A glutamate stood out at this site on the Caulobacter plasmid stabilization protein, its negative charge sitting among the methionine, isoleucine and leucines of a helix. Every structure and binding outcome described here came from a prediction model, and none was measured.

Target sequence: MRVRLAATARRDVLRLADFLQERNPAAAKRAMDAIEAGLLSLSEMAERGYRARLGSMRQLFVPFGRAGYVMQYLVDEGEVVVLRIIHALEDR

Starting nanobody, numbered sequentially and not by an antibody scheme: QVQLVESGGALVQPGGSLRLSCAASGFISFLATLRWYRQAPGKEREWVAGMNGLTGSTSYEDSVKGRFTISRDDARNTVYLQMNSLKPEDTAVYYCNVYHRGDYWGQGTQVTVSS

Predicted structure:
């Protein structure tokens, strides 16, 4: 089972990367690595035959620093589709 | 892990066009570099085009610049190489490559440019 980023989630990654690069370039690299690890964990679940409830929205929290990122995803037609990636403080 | 399968290679006349596809199964990291290579008979595999997975920034080998375009479709998890104004020297097996902490390669697809 594949994991892919929807256009919205790819745009979110770019926004998050630009925000950190402007404020703390060293942290930007570490944050992108953390987000990648979160995405990879979803791919590993799908590849091992994990069956999320089809059509249901799910969230994965990726710790980073004192907060982290929330990935919103669903399983659709045999793949995991990540729809949004949001900094935890933005999700207020 | 990602598996890559190229398609779209064919025999075409000089001046013709082809679009190669590289269908990926599994996760392509947004930190990866997406690349096309080619290998003519008796020659080493050479880089043709690349795309930064995060920014989408592209680059090309000088002999193909202006004629070839790398692109992607995230919904189909597919990378493309649009090849225009094809020349006999473009004849090769074309390989899709995803580079991130190592290389992932497809099996290749044959492009032949001949009268």
């Amino acid at each position: 089972m594949r994991v892919r980023l929807a256009a919205t989630a790819r745009r979110d990654v770019l926004r998050l990367a630009d925000f950190l690069q402007e404020r703390n370039p060293a942290a930007a690299k570490r944050a992108m690595d953390a987000i990648e690890a979160g995405l990879l964990s979803l791919s590993e679940m799908a590849e091992r035959g994990y069956r999320a409830r089809l059509g249901s929205m799910r969230q994965l929290f990726v710790p980073f620093g004192r907060a982290g990122y929330v990935m919103q995803y669903l399983v659709d037609e045999g793949e995991v589709v990540v729809l949004r990636i949001i900094h935890a403080l933005e999700d207020r | 892990q990602v598996q890559l399968v190229e398609s779209g290679g064919a025999l075409v006349q000089p001046g013709g066009s082809l679009r190669l596809s590289c269908a990926a199964s599994g996760f392509i990291s947004f930190l990866a570099t997406l690349r096309w290579y080619r290998q003519a008979p008796g020659k080493e595999r050479e880089w043709v085009a690349g795309m930064n997975g995060l920014t989408g920034s592209t680059s090309y080998e000088d002999s193909v610049k202006g004629r070839f375009t790398i692109s992607r479709d995230d919904a189909r998890n597919t990378v493309y190489l649009q090849m225009n104004s094809l020349k006999p020297e473009d004849t090769a097996v074309y390989y899709c490559n995803v580079y991130h902490r190592g290389d992932y390669w497809g099996q290749g697809t044959q492009v032949t440019v001949s009268s």

That glutamate, target Glu36, formed hydrogen bonds with binder Ser29 and His100, while binder Arg101 made salt bridges to it and to target Asp33. The binder's Phe27, Phe30 and Leu31 in CDR1 and Leu54 in CDR2 covered the nonpolar surface nearby.

The first mutant combined Thr55Tyr in CDR2 with His100Lys in CDR3 and came out far behind the starting design in the prediction. Thr55 had only grazed target Leu14, whereas His100 had rested against Glu36 and hydrogen-bonded to it. The mutant could not be placed reliably on the target, so neither change could be singled out.

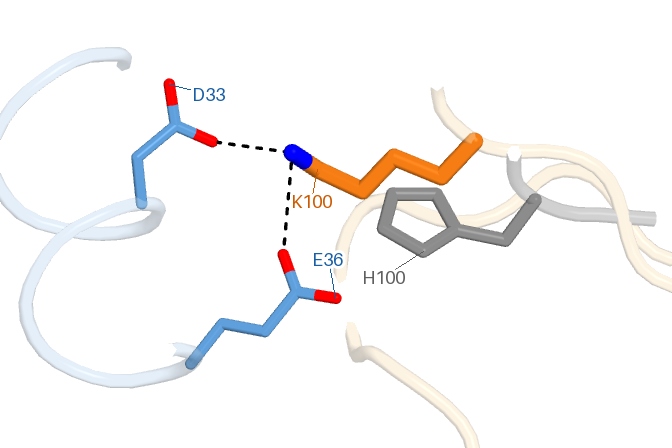
His100Lys beside target Asp33 and Glu36, with the old side chain gray, the new one orange and target residues blue. Throughout, dashed lines are the polar contacts of just the one model drawn; the text goes by what most predictions agree on, which may be fewer bonds.

Phe27Thr, in CDR1, was predicted to impair binding severely. The ring had lain against target Val3, Leu39 and Leu40, and no dependable complex emerged without it. In this sequence, the small, polar threonine probably could not make up for the lost nonpolar contact.

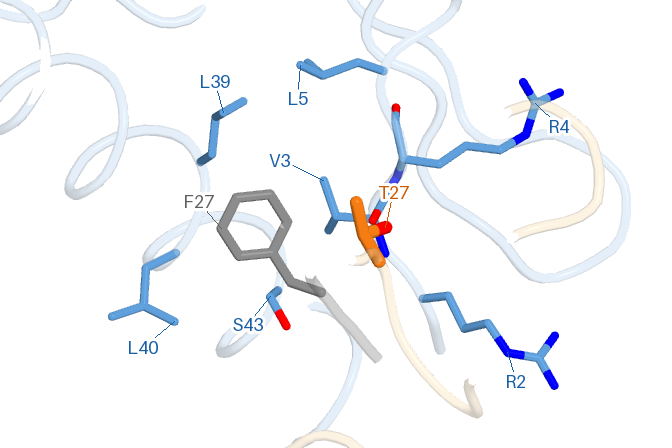
Phe27Thr laid onto the earlier pose, near target Val3, Leu39 and Leu40.

With Leu31Tyr, also in CDR1, the modelled interaction got much weaker. Leucine had fitted against target Met32 and Glu36. A longer, rigid side chain may not have suited that space, though the mutant's position was too uncertain to tell.

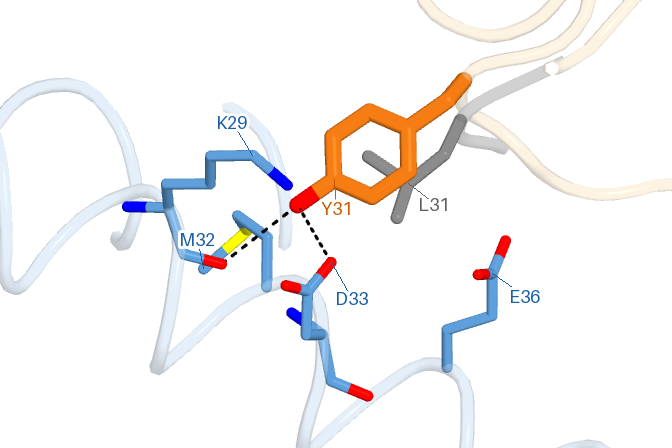
Leu31Tyr with target Lys29, Met32, Asp33 and Glu36.

Gly26Ala in CDR1 together with Arg101Phe in CDR3 was predicted to destabilize the complex greatly. Gly26 had made no lasting contact, but Arg101 had paired with target Asp33 and Glu36, which an uncharged ring cannot do. Losing those salt bridges was the likelier cause, although the changes were not separated and no clear binding geometry emerged.

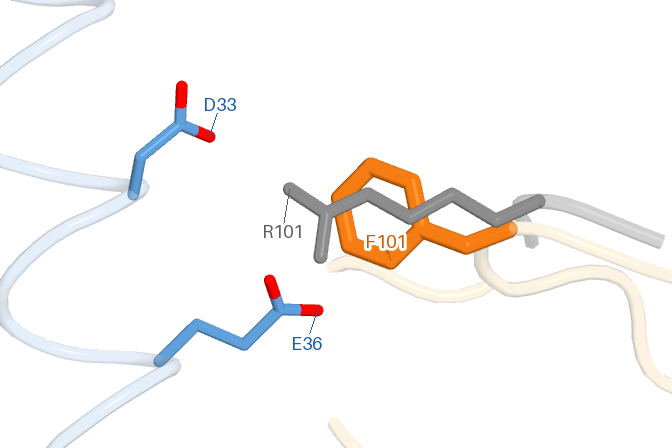
Arg101Phe laid onto the earlier pose, beside target Asp33 and Glu36.

His100Arg came out ahead in the prediction and became the parent sequence. Where histidine had touched and hydrogen-bonded to target Glu36, arginine formed salt bridges with both Asp33 and Glu36. These acids lay about a helical turn apart, and arginine's length and broad, positively charged tip plausibly helped it span them.

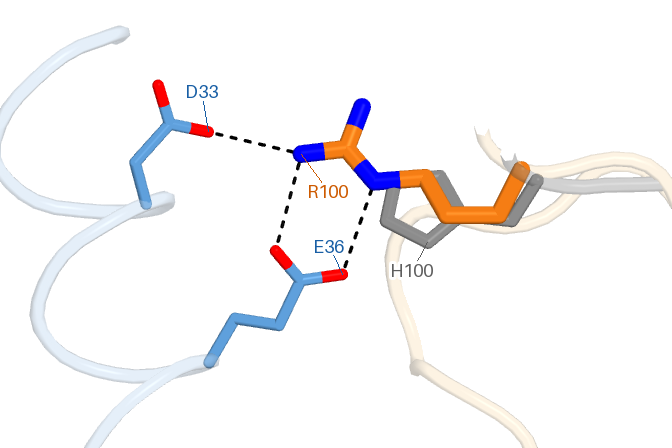
His100Arg with target Asp33 and Glu36.

The next mutant, Leu31Arg with Gly53Trp in CDR2, fell behind the new parent in the prediction. Arg31 kept contact with target Met32 and made salt bridges to Asp33 and Glu36, but binder Arg101 lost its own bridge to Glu36, suggesting competition. Trp53 only brushed target Arg10, to which glycine had made a backbone hydrogen bond, and binder Arg72 now leaned on Arg10. Either change could have been responsible.

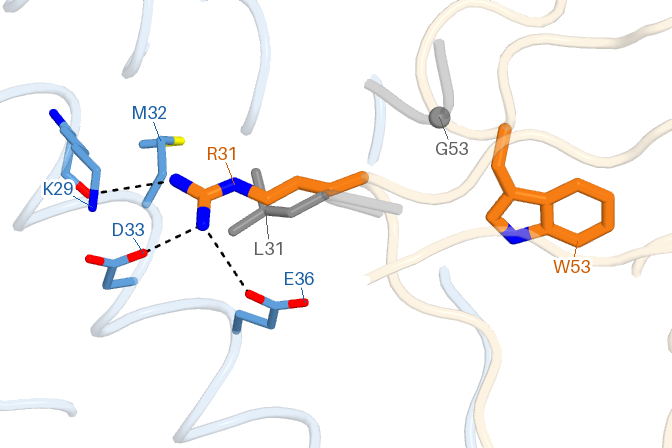
The Leu31Arg and Gly53Trp mutant, with target Lys29, Met32, Asp33 and Glu36.

Phe30Ile made the modelled interaction far weaker. In the parent, this CDR1 ring sat among target Leu5, Val13, Ile35, Glu36 and Leu39. Isoleucine still reached Leu5, Val13 and Leu39 but lost Ile35 and Glu36. Both side chains are hydrophobic, so the pocket apparently needed the ring's size and shape as well.

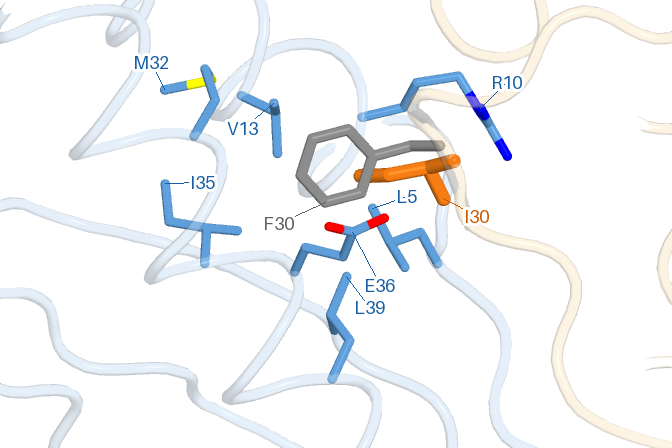
Phe30Ile among target Leu5, Val13, Ile35, Glu36 and Leu39.

Pairing Leu31Lys with Leu54Phe was predicted to impair binding sharply. Leu31 had contacted target Met32 and Glu36, and Leu54 had covered Val13 and Leu14. Added charge at one position or added bulk at the other may have spoiled the fit, but there was no trustworthy arrangement to inspect.

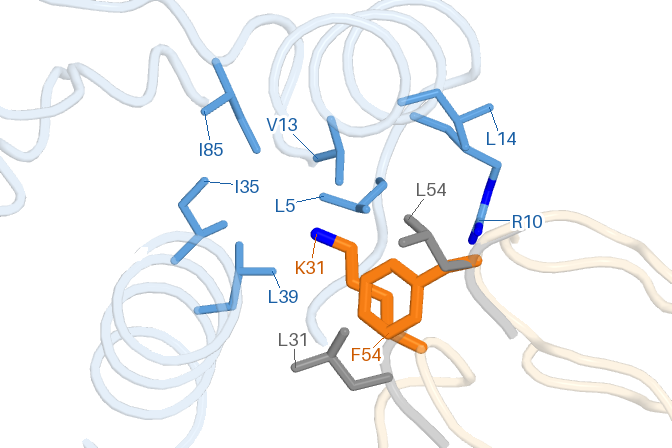
The Leu54Phe and Leu31Lys mutant laid onto the earlier pose, near target Arg10, Val13 and Leu14.

A mutant carrying Phe27His and Arg101Tyr came out far behind in the prediction, with no settled position on the target. It put a more polar ring where Phe27 had met target Leu39 and Leu40, and removed a charge that had paired with Asp33 and Glu36. Both losses could have mattered.

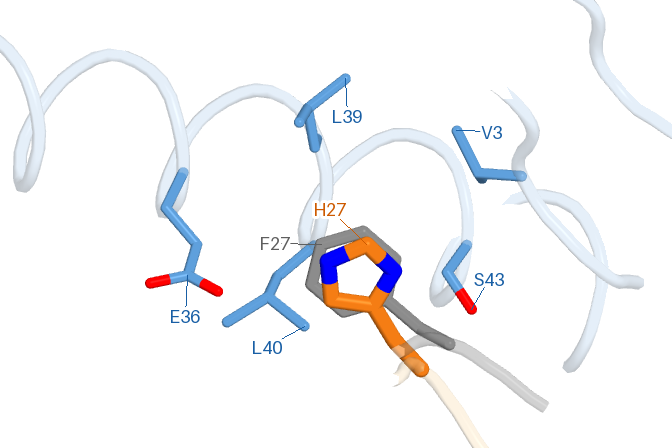
Phe27His near target Val3, Glu36, Leu39 and Leu40.

Phe27Ile with Thr55Leu was predicted to destabilize the complex badly. Isoleucine preserved the nonpolar character of the ring that had faced target Leu39 and Leu40, and leucine replaced a threonine that hardly reached Leu14. The model found no convincing placement, which suggested that hydrophobicity alone was not enough at these positions.

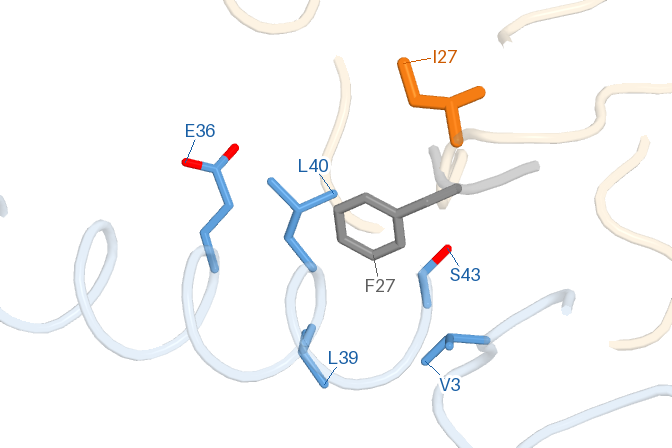
Phe27Ile laid onto the earlier pose, near target Val3, Leu39 and Leu40.

When Phe27His was combined with Leu31Phe, the modelled interaction became much weaker, and the binder shifted. His27 touched and hydrogen-bonded to target Glu36 in place of the old contacts with Leu39 and Leu40. Phe31 kept Met32 and Glu36 and added Val13 and Leu39, while binder Phe30 lost Val13 and Ile35 and gained a backbone hydrogen bond to Glu36. The new ring may have pushed its neighbour partly out of the pocket. The shift also brought binder Arg76 near the like charge of target Arg2.

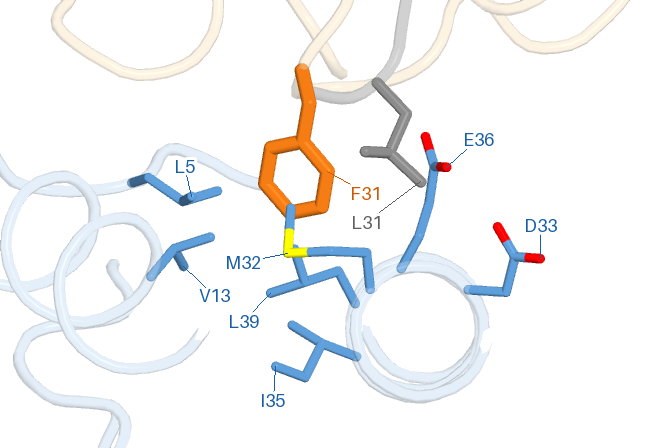
Leu31Phe among target Val13, Met32, Glu36 and Leu39.

Leu54Tyr plus Arg101Tyr was predicted to impair binding greatly and gave no reliable complex. A larger, more polar side chain replaced the leucine on target Val13 and Leu14, and position 101 again lost the charge suited to Asp33 and Glu36. Every mutant lacking Arg101 had fared poorly, though each carried a second change.

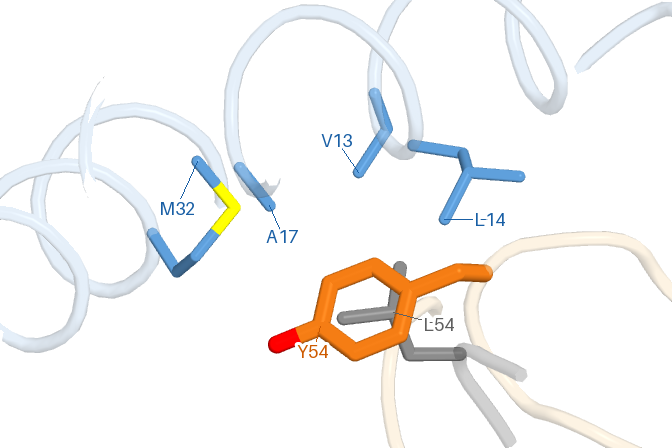
Leu54Tyr with target Val13, Leu14, Ala17 and Met32.

Ser57Ala, in CDR2, left predicted binding essentially unchanged, and the parent sequence was retained. Neither serine nor alanine made consistent contact with the target, so the hydroxyl seemed to contribute little.

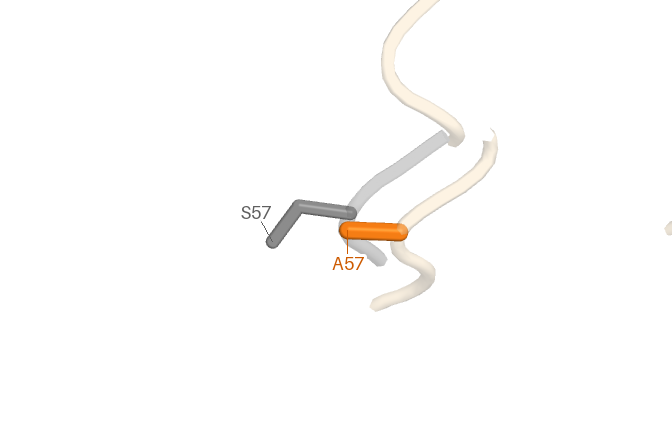
Ser57Ala, with no target residue close enough to be drawn.

Phe27Thr and Ser57Ala together were predicted to stabilize the complex, and both entered the parent sequence. Phe27 had lain on target Leu39 and Leu40, whereas Thr27 touched Val3 and Leu40 and hydrogen-bonded to the Val3 backbone. In the binder framework, Asp74 gained a backbone hydrogen bond to target Arg2, and Asn77 also hydrogen-bonded to that residue. The smaller side chain may have let the binder settle against the target's first strand.

Since Ser57Ala alone had been neutral, threonine was the likelier source of the gain. Yet Phe27Thr had fallen far behind in the starting design, so its value depended on context. Perhaps Arg100 now anchored the binder well enough to spare the ring, although help from Ala57 could not be excluded.

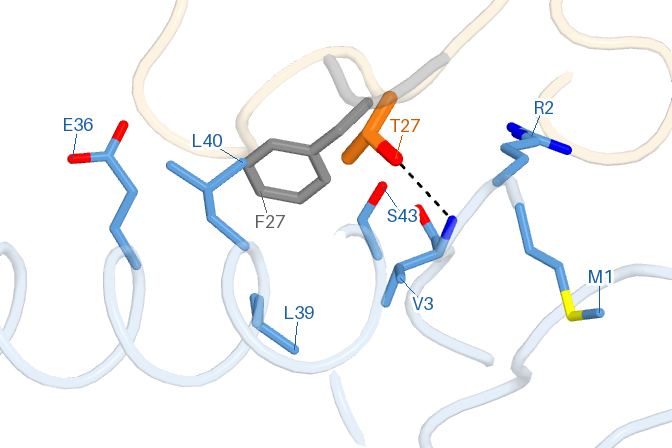
Phe27Thr with target Arg2, Val3, Leu39 and Leu40.

Against this parent, Thr27Arg with Arg100Tyr came out far behind in the prediction. A long, charged side chain replaced the compact threonine at target Val3 and Leu40, and tyrosine could not reproduce the salt bridges to Asp33 and Glu36. With the binder's position uncertain, the cost of each remained unknown.

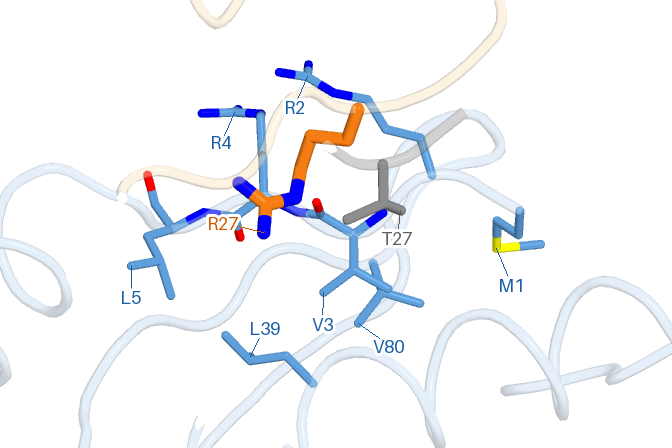
Thr27Arg laid onto the earlier pose, near target Arg2, Val3 and Arg4.

Phe30His with Arg100Asn weakened the modelled interaction drastically, leaving no well-defined complex. Histidine was probably too polar for the pocket lined by target Leu5, Val13, Ile35 and Leu39, and asparagine lacked the charge and reach that arginine had offered Asp33 and Glu36. Either might have sufficed.

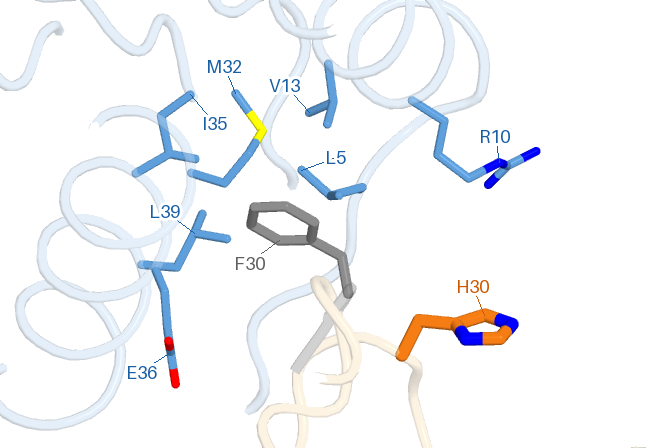
Phe30His among target Leu5, Val13, Ile35 and Leu39.

Thr33Glu, in the binder's CDR1, came out about level with the parent in the prediction and was not kept. Neither side chain engaged the target steadily, which probably explained why the added negative charge was tolerated.

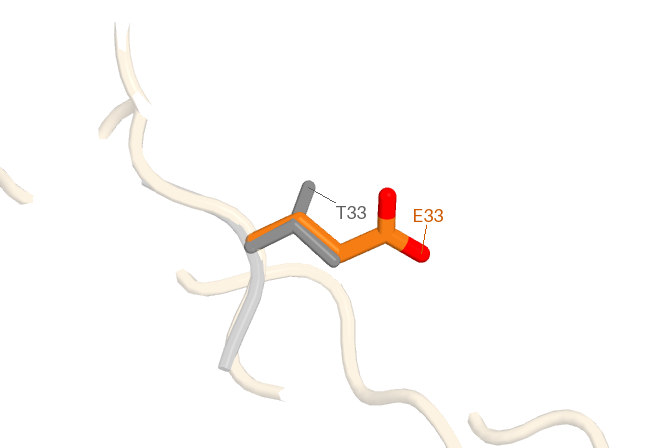
Binder Thr33Glu, with no target residue near enough to be drawn.

The best design carried Phe27Thr, Ser57Ala and His100Arg. It came out far ahead of the start in the prediction, with a confidently modelled interface.

Final sequence: QVQLVESGGALVQPGGSLRLSCAASGTISFLATLRWYRQAPGKEREWVAGMNGLTGATSYEDSVKGRFTISRDDARNTVYLQMNSLKPEDTAVYYCNVYRRGDYWGQGTQVTVSS

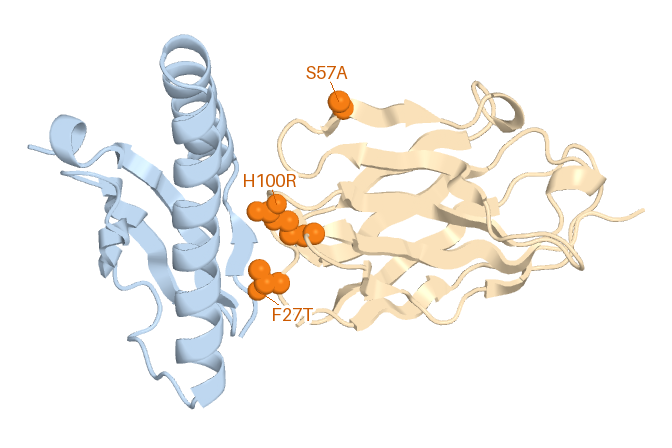
The whole final complex, with the target pale blue, the binder pale orange and the side chains that differ from the start as orange spheres.

The predictions favored a binder that answered target Asp33 and Glu36 with arginines at 100 and 101, alongside a hydrogen bond from Ser29 to Glu36. On the nonpolar surface they favored phenylalanine at binder position 30, filling the pocket of Leu5, Val13, Ile35 and Leu39, flanked by leucines at 31 and 54. At the edge, the best design held target Arg10 through Gly53 and Asp74, and target Arg2 through Asp74 and Asn77. Threonine at 27, bonded to the target's Val3 backbone, was favored only in the sequence that also had Arg100 and Ala57.

The clearest changes to avoid were trading the ring at 30 for a smaller side chain and enlarging 31 to tyrosine. Uncharged residues at 100 or 101 in place of arginine, positive charge at 31 and aromatic rings at 53 or 54 were also disfavored, though only as parts of paired changes. Binder positions 33 and 57 made no steady contact and tolerated the substitutions tried.